The target was an IraD/Gp25-like domain-containing protein from Lachnotalea glycerini: MTIDTSSFDLNFNYQSPEIEDIKRCLVTLYSTKAGQQPLDREFGLACDFISAPIDVCKNLYALEVIEKTERYEKRAQVADVTYHTNYDTGQLEPIILLGAADHYKEVGEDEE

The starting design was a minibinder of 69 residues: NEFIERLKKRMDEVNPGFEGAKKRFLFVAERQGDDVKNYSDEEMEQIIDIYIEKYKRYVKAVEEREKNN

The predicted pose of the binder on its target:
């Protein structure tokens, strides 16, 4: 079973007039394989973990999404990455939950 | 869980001040819990090394975002 990096779904846990533009930017970012953009080779997702066990691959994909979102779409922050199993293809389809960006580095588990 | 504790120690060595970023990273790492109990000590360290490299890149990205604000 592998991750289908072309069949992801984006959900937002907040409302904003910017969401449609943010979604378009994120769709481009998550659909691009890093190294294929001649002007910016880091743009996109680097998915060089195909030989790892699937649970490791799920975590490495999530971390790549988190890192690249911080780098390329500063208006949003990844809140969660989960997976839907597509039994027709035998692949995991990522479900990426976005929240509003937190411009402060440190908060506890509570909003203090 | 020993995997999470080792990872947390290694992340503190990289940057002790990024508590929100550490919590986000650990939240994702905790999902590997069932597979981790089957790892040898050496396999666990190899996976932790991979996570730490990604954590370093994530911290760098957060720092770059702060500069551009």
């Amino acid at each position: 079973m592998t991750i289908d990096t072309s069949s992801f779904d984006l959900n937002f846990n907040y409302q904003s007039p910017e969401i449609e533009d943010i979604k378009r930017c994120l769709v481009t970012l998550y659909s691009t394989k890093a190294g294929q953009q001649p002007l910016d080779r880091e743009f996109g997702l680097a998915c060089d973990f195909i030989s790892a066990p699937i649970d490791v691959c799920k975590n490495l994909y999530a971390l790549e999404v988190i890192e690249k979102t911080e780098r390329y779409e500063k208006r949003a922050q990844v809140a969660d990455v989960t997976y839907h199993t597509n039994y027709d293809t035998g692949q995991l389809e990522p479900i990426i939950l976005l929240g509003a960006a937190d411009h402060y580095k440190e908060v506890g588990e509570d909003e203090e | 869980n020993e995997f999470i504790e080792r990872l947390k120690k290694r992340m503190d060595e990289v940057n002790p001040g990024f508590e929100g970023a550490k919590k986000r990273f650990l939240f994702v790492a905790e999902r590997q819990g069932d597979d981790v109990k089957n790892y040898s000590d050496e396999e666990m360290e190899q996976i932790i090394d991979i996570y730490i490299e990604k954590y370093k890149r994530y911290v760098k990205a957060v720092e770059e975002r702060e500069k551009n604000n």

The site centred on a helical stretch of the target from Asp55 to Arg71, where the nonpolar Val56, Leu60, Ala62, Leu63 and Ile66 lay among polar and charged residues. A strand from Ala76 to Tyr83 and several loop residues completed it. All structures and outcomes described here were computed, and none was measured. Each round altered the parent sequence, meaning the best design up to that point.

Round 1 tried E66L, which was inferior by the score. It replaced an acidic side chain in the binder's third helix with a nonpolar one. Neither the starting design nor the variant could be placed reliably on the target, so no contact explained the decline.

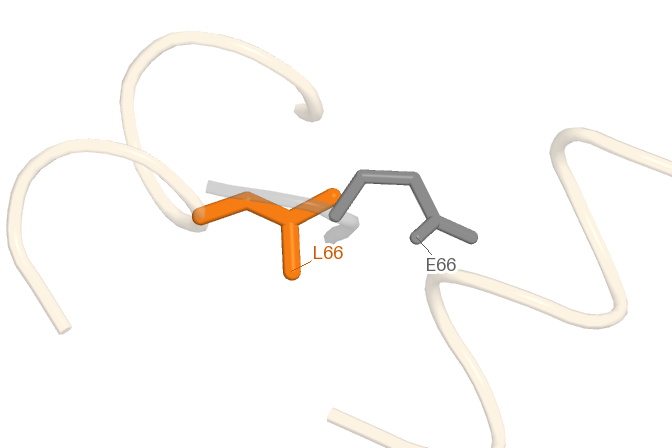
E66L, with the old binder laid onto the new pose, the old side chain in gray and the new in orange; target residues, blue in the close-ups, are too distant to appear here. These views use one predicted model apiece and draw its polar contacts as dashes; the discussion ignores those that don't recur across predictions.

In round 2, A29Y left predicted binding about the same. The tyrosine, in the binder's second helix, rested against target Asn59, whereas the alanine had no dependable placement for comparison. A modelled contact alone was no guarantee of a gain, and Ala29 stayed.

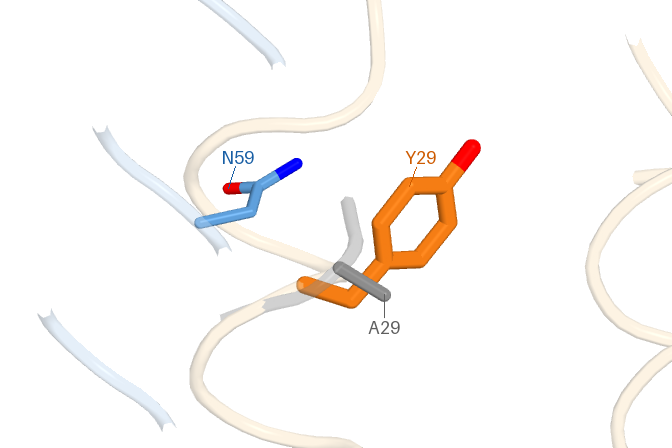
A29Y beside target Asn59.

A61I, in round 3, also made no appreciable difference to the score. Isoleucine offered more nonpolar surface on the third helix, but the binder's position was uncertain both before and after. The starting design remained the parent sequence.

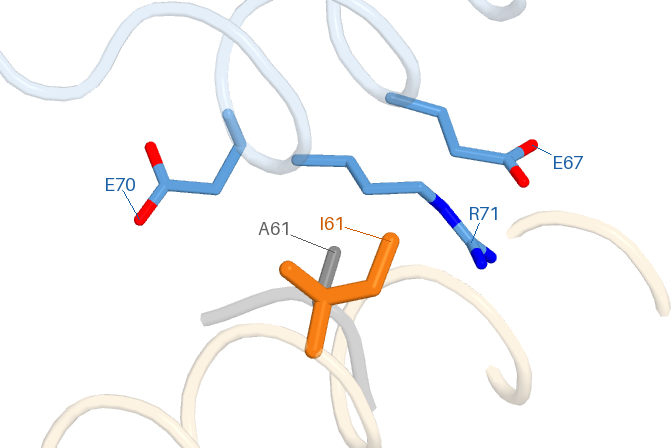
A61I with target Glu67, Glu70 and Arg71.

Round 4 introduced G20L+E30L, and the modelled interaction became far stronger. The binder now had a defined position on the target, although neither leucine, both in the second helix, made a consistent contact with it. The benefit may therefore have been indirect. Leucine favors a helix much more than glycine does, and a steadier helix could have presented other side chains better. Because the substitutions came together, neither could be credited alone, and both entered the parent sequence.

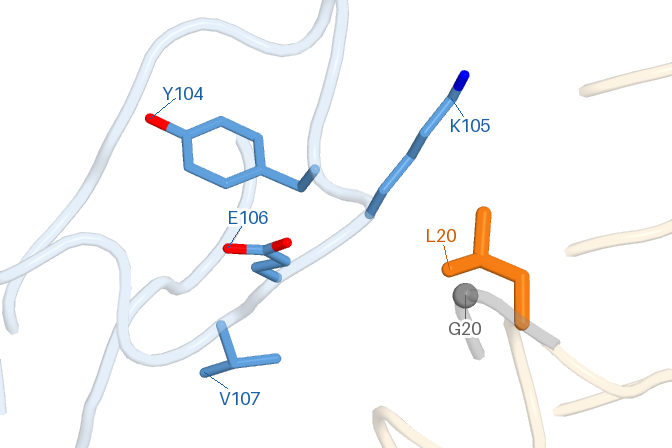
G20L with target Tyr104, Lys105, Glu106 and Val107.

Round 5 repeated E66L on this new parent sequence, with essentially no change in the score. Binder Glu66 had made no lasting contact, and the leucine only grazed target His103 and Tyr104. Elsewhere, binder Leu20, Phe27 and Asp35 gained contacts with target Tyr104, Asp80 and Asp55, respectively, to no net benefit. The substitution was dropped again, though its different outcome from round 1 showed that an effect can depend on the surrounding sequence.

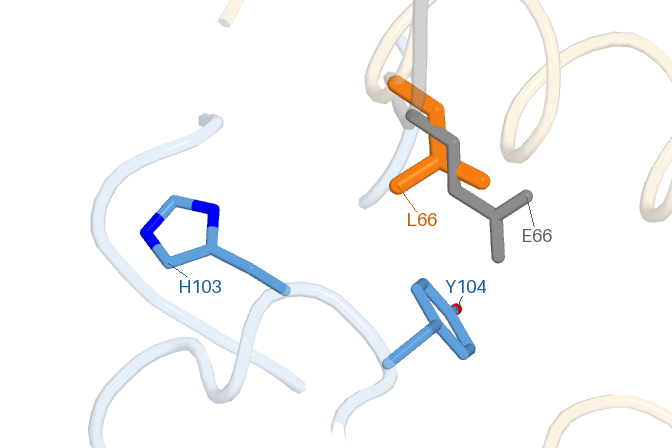
E66L near target His103 and Tyr104.

In round 6, I50Y was predicted to weaken binding greatly. Binder Ile50, in the third helix, had packed against target Leu60, while the tyrosine only skimmed Leu60 and the target's Asp48 and Ile50. Binder Lys54 also lost its contact with Leu60, although Tyr58 gained one with target Glu70. The large ring probably fitted poorly here and shifted the helix. Isoleucine was retained.

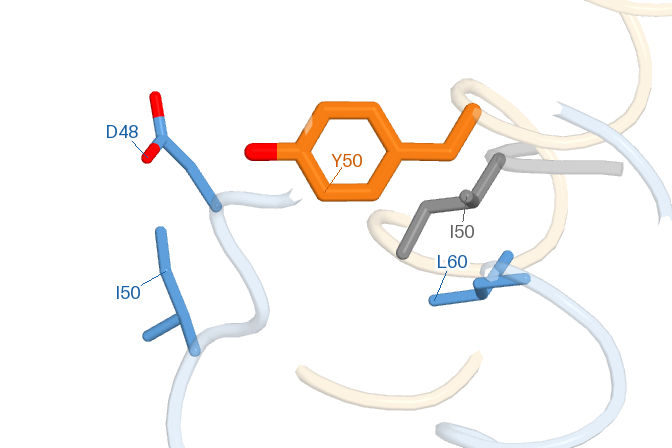
I50Y with Asp48, Ile50 and Leu60 of the target.

Round 7 tested V28F, which was superior by the score. From the second helix, valine had touched target Ala62, Leu63 and Ile66. Phenylalanine kept Ala62 and Ile66, gave up Leu63 and reached Val78, Ala79 and Asp80 on the strand, while binder Arg31 ceased to pack against Asp80. The ring apparently spanned a space between the target's helix and strand that valine was too short to fill. V28F was carried forward.

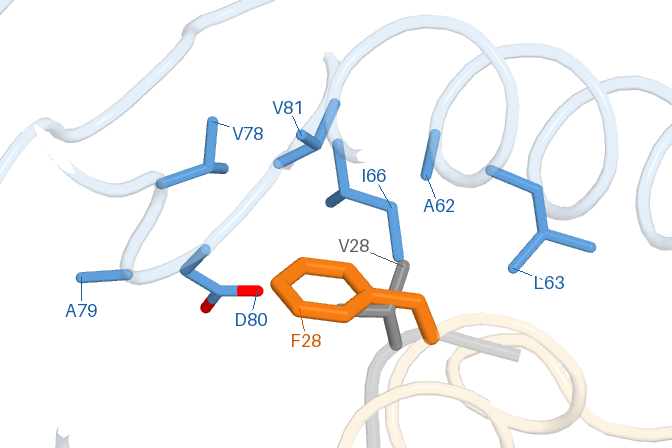
V28F among target Ala62, Leu63, Ile66 and the strand from Val78 to Val81.

With R31Q in round 8, the modelled interaction held about level. Arg31, in the binder loop after the second helix, had formed a salt bridge with target Asp80. Glutamine made a hydrogen bond to the same residue, and binder Leu20 gained a contact with target Tyr104. A neutral polar partner thus seemed adequate for Asp80, but it brought no advantage and was not adopted.

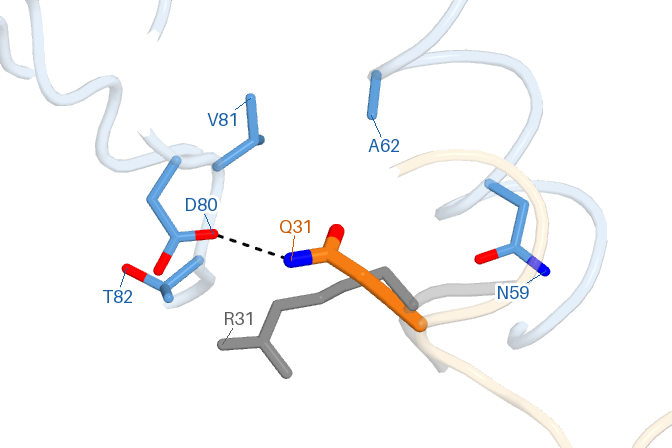
R31Q with target Asn59, Ala62, Asp80, Val81 and Thr82.

R24H, in round 9, roughly tied with the parent sequence by the score. Arg24, in the binder's second helix, had hydrogen-bonded to the backbone of target Val78 and leaned on Tyr104. Histidine preserved both interactions and added Gln77, while binder Phe28 reached target Val81. Keeping the existing contacts may explain why so different a shape was tolerated. Arginine stayed.

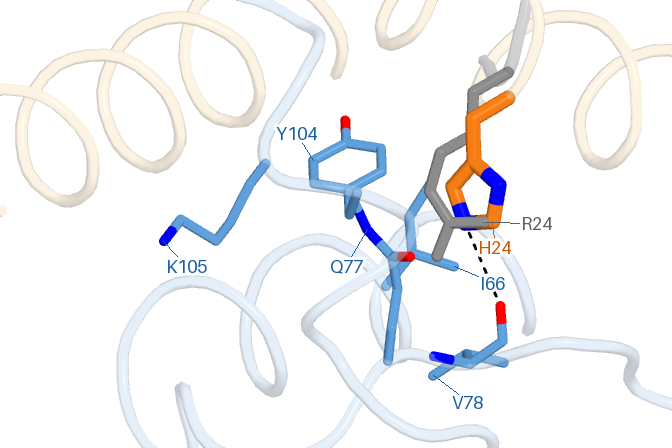
R24H with target Ile66, Gln77, Val78, Tyr104 and Lys105.

Round 10 made the substitution I50V, and predicted binding hardly moved. In this parent sequence binder Ile50 only brushed target Leu60. Valine sat more fully against it, but neighboring Tyr51 lost its contact with target Leu63. Together with round 6, this suggested that the position suited a compact aliphatic side chain better than a large ring. The parent sequence was unchanged.

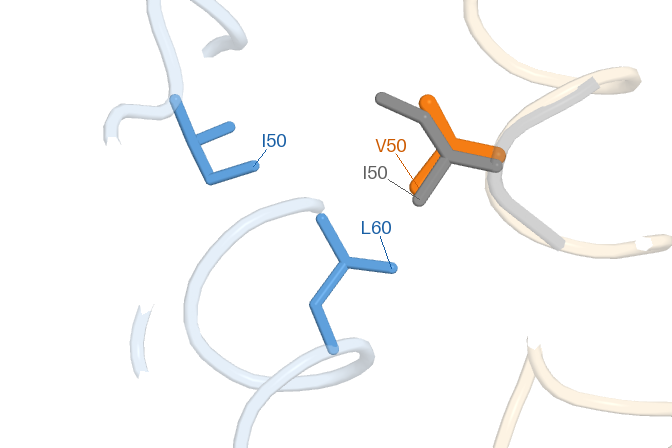
I50V facing Ile50 and Leu60 of the target.

In round 11, Y51N made the modelled interaction weaker. Tyr51, in the binder's third helix, had covered target Val56, Leu60 and Leu63, whereas asparagine scarcely reached the two leucines. Other contacts shifted: binder Gln32 left target Asp55 and bonded to the Val81 backbone, Tyr39 left target Pro53, and Arg31 and Ile47 settled against target Asp80 and Val56, respectively. These adjustments apparently could not make up for a small polar group on a hydrophobic patch, and the variant was discarded.

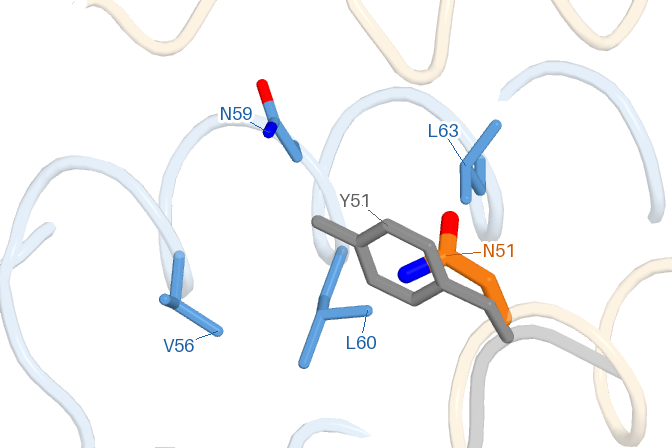
Y51N over target Val56, Asn59, Leu60 and Leu63.

Round 12, V36M, was neutral by the score. Valine and methionine alike made only glancing contact with target Val56 from the binder's loop. The longer side chain found no additional partner and was not kept.

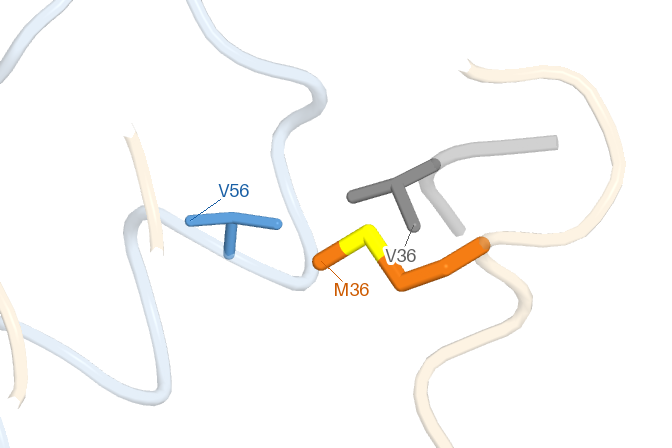
V36M near target Val56.

F25L, in round 13, was far inferior by the score. Phe25, in the binder's second helix, had lain against target Leu63, and with leucine in its place the binder could no longer be positioned with confidence. Since both side chains are hydrophobic, the ring's size or shape probably mattered, either at the interface or in supporting the binder's fold. Phenylalanine was retained.

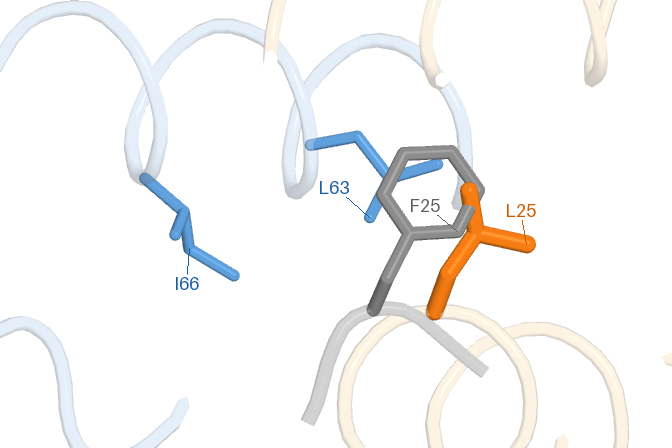
F25L with target Leu63 and Ile66.

Round 14 tried R24L, which was predicted to weaken binding. Leucine lost both the hydrogen bond to the target's Val78 backbone and the packing against Tyr104. Farther away, binder Arg57 lost its salt bridge with target Glu42, though it also moved clear of the like charge on target Arg71. Arginine and histidine can donate a side-chain hydrogen bond and leucine cannot, a plausible reason for the contrast with round 9. The substitution was rejected.

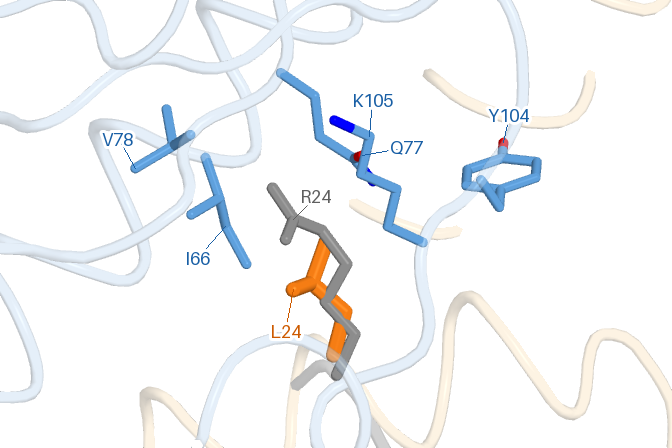
R24L with target Ile66, Gln77, Val78, Tyr104 and Lys105.

Round 15 tried K23L, which was predicted to strengthen binding. Neither lysine nor leucine at this second-helix position touched the target consistently, so the contacts did not explain the gain. An effect on the binder's own helix or surface charge was possible. Leu23 joined the parent sequence.

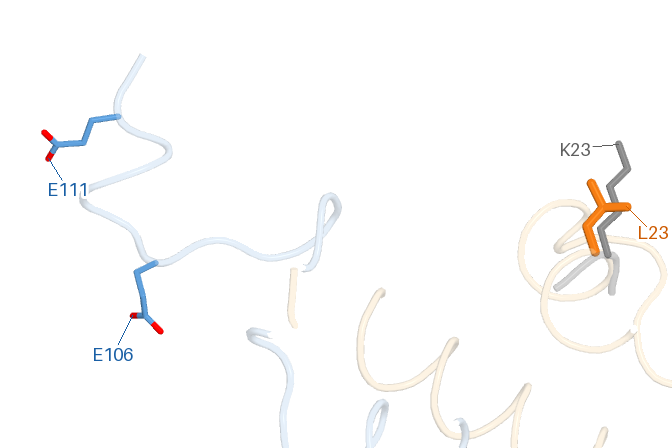
K23L with target Glu106 and Glu111.

In round 16, D35K proved inferior by the score. Asp35, in the binder's loop, had no regular partner on the target. Lysine reached target Asp55 but lay against it without forming a salt bridge. Bringing opposite charges together was not enough, and the cause of the decline was unclear from the contacts. Asp35 stayed.

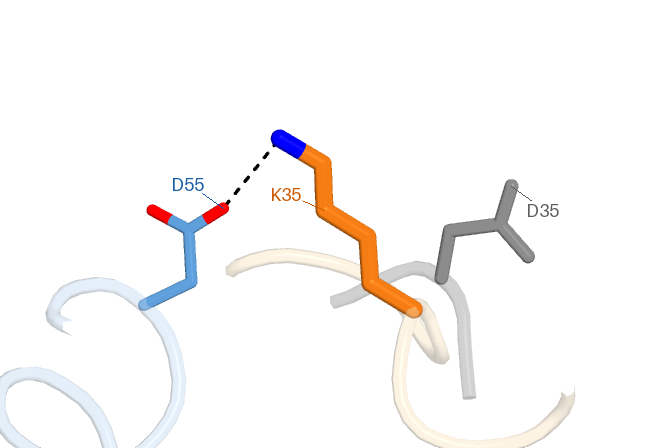
D35K beside target Asp55.

Q32F, in round 17, left the modelled interaction about as strong as before. Gln32, in the same loop, had packed against target Asp55, Lys58, Asn59 and Tyr83, with its backbone hydrogen-bonded to Asn59. Phenylalanine kept that bond and traded packing on Asn59 for Thr82, while the backbone of binder Gly33 also bonded to Asn59. However, binder Ile50 lost target Leu60, and binder Glu64 lost its salt bridge with target Arg71. Gains and losses may have cancelled, and glutamine was kept.

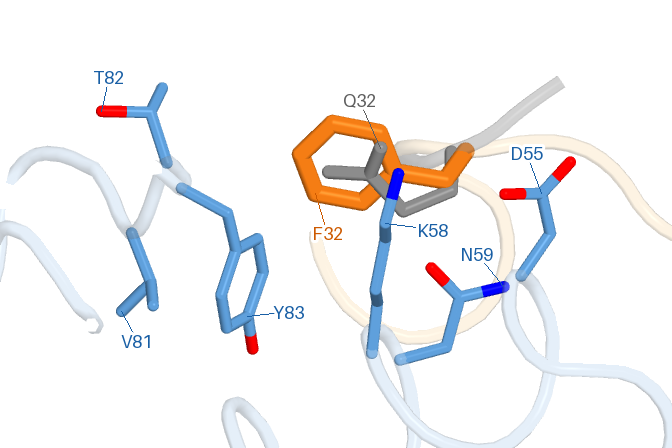
Q32F among target Asp55, Lys58, Asn59, Val81, Thr82 and Tyr83.

Round 18 tested Q32V, and the modelled interaction weakened. Valine preserved the backbone hydrogen bond and the contacts with target Asp55 and Lys58, but no longer packed against Asn59 or Tyr83. Both glutamine and phenylalanine had extended to Tyr83, which suggested that reach mattered more here than polarity. The variant was set aside.

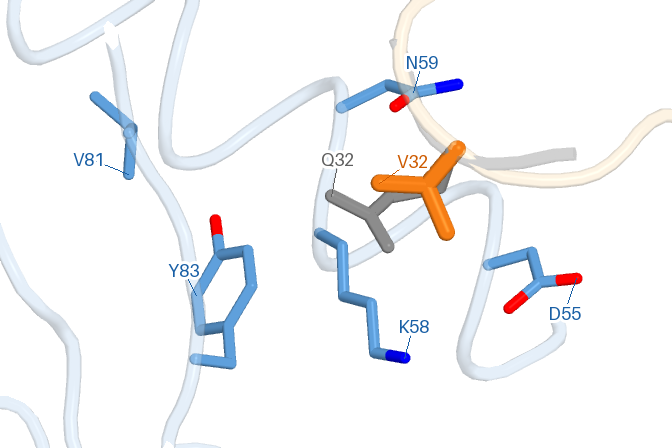
Q32V among target Asp55, Lys58, Asn59, Val81 and Tyr83.

In round 19, Y51E+E64Y was predicted to weaken binding severely. On the binder's third helix, Tyr51 had covered target Val56, Leu60 and Leu63, and Glu64 had formed a salt bridge with target Arg71. The variant had no reliable placement. A charge facing the hydrophobic patch was a likely liability, in keeping with round 11, but its effect could not be separated from that of replacing Glu64. Neither substitution was kept.

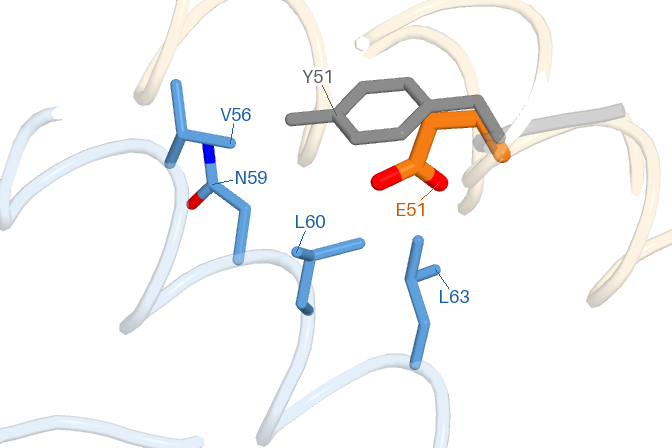
Y51E, with the variant laid onto the earlier design's pose, beside target Val56, Asn59, Leu60 and Leu63.

The best design overall came from round 15 and carried G20L+K23L+V28F+E30L. It was far superior to the starting design by the score, and its interface was predicted with confidence.

Its sequence was: NEFIERLKKRMDEVNPGFELAKLRFLFFALRQGDDVKNYSDEEMEQIIDIYIEKYKRYVKAVEEREKNN

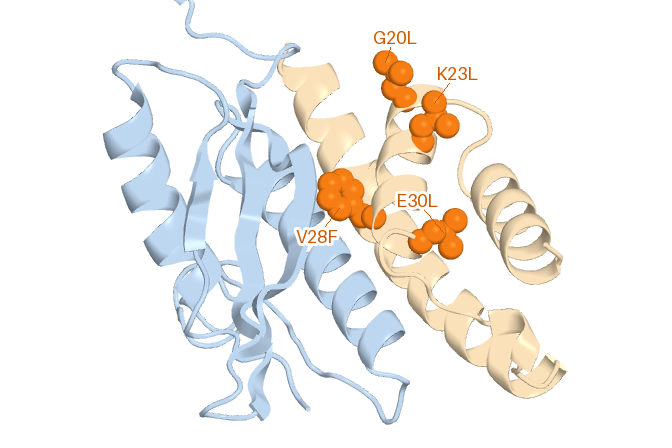
The final complex, with the target in pale blue, the binder in pale orange and the side chains that differ from the start as orange spheres.

Taken together, the predictions favored aromatic side chains against the target's hydrophobic helical face: binder Phe25 on Leu63, Tyr51 across Val56, Leu60 and Leu63, and Phe28 reaching from Ala62 and Ile66 to the strand. Around this core they favored a compact aliphatic residue at binder position 50, a hydrogen-bond donor at 24 for the target's Val78 backbone, and a side chain at 32 long enough to reach target Tyr83. Either arginine or glutamine served at 31. Leucines at 20 and 30, tested as a pair, and at 23 helped without steady target contacts.

The final model also paired binder Lys54 with target Glu64, Arg57 with target Glu42 and Glu67, Glu64 with target Arg71, and Arg65 with target Glu70, although none of these binder residues was varied alone. The predictions argued against replacing the rings at 25 and 51 with smaller side chains, and against tyrosine at 50, leucine at 24, valine at 32 and lysine at 35.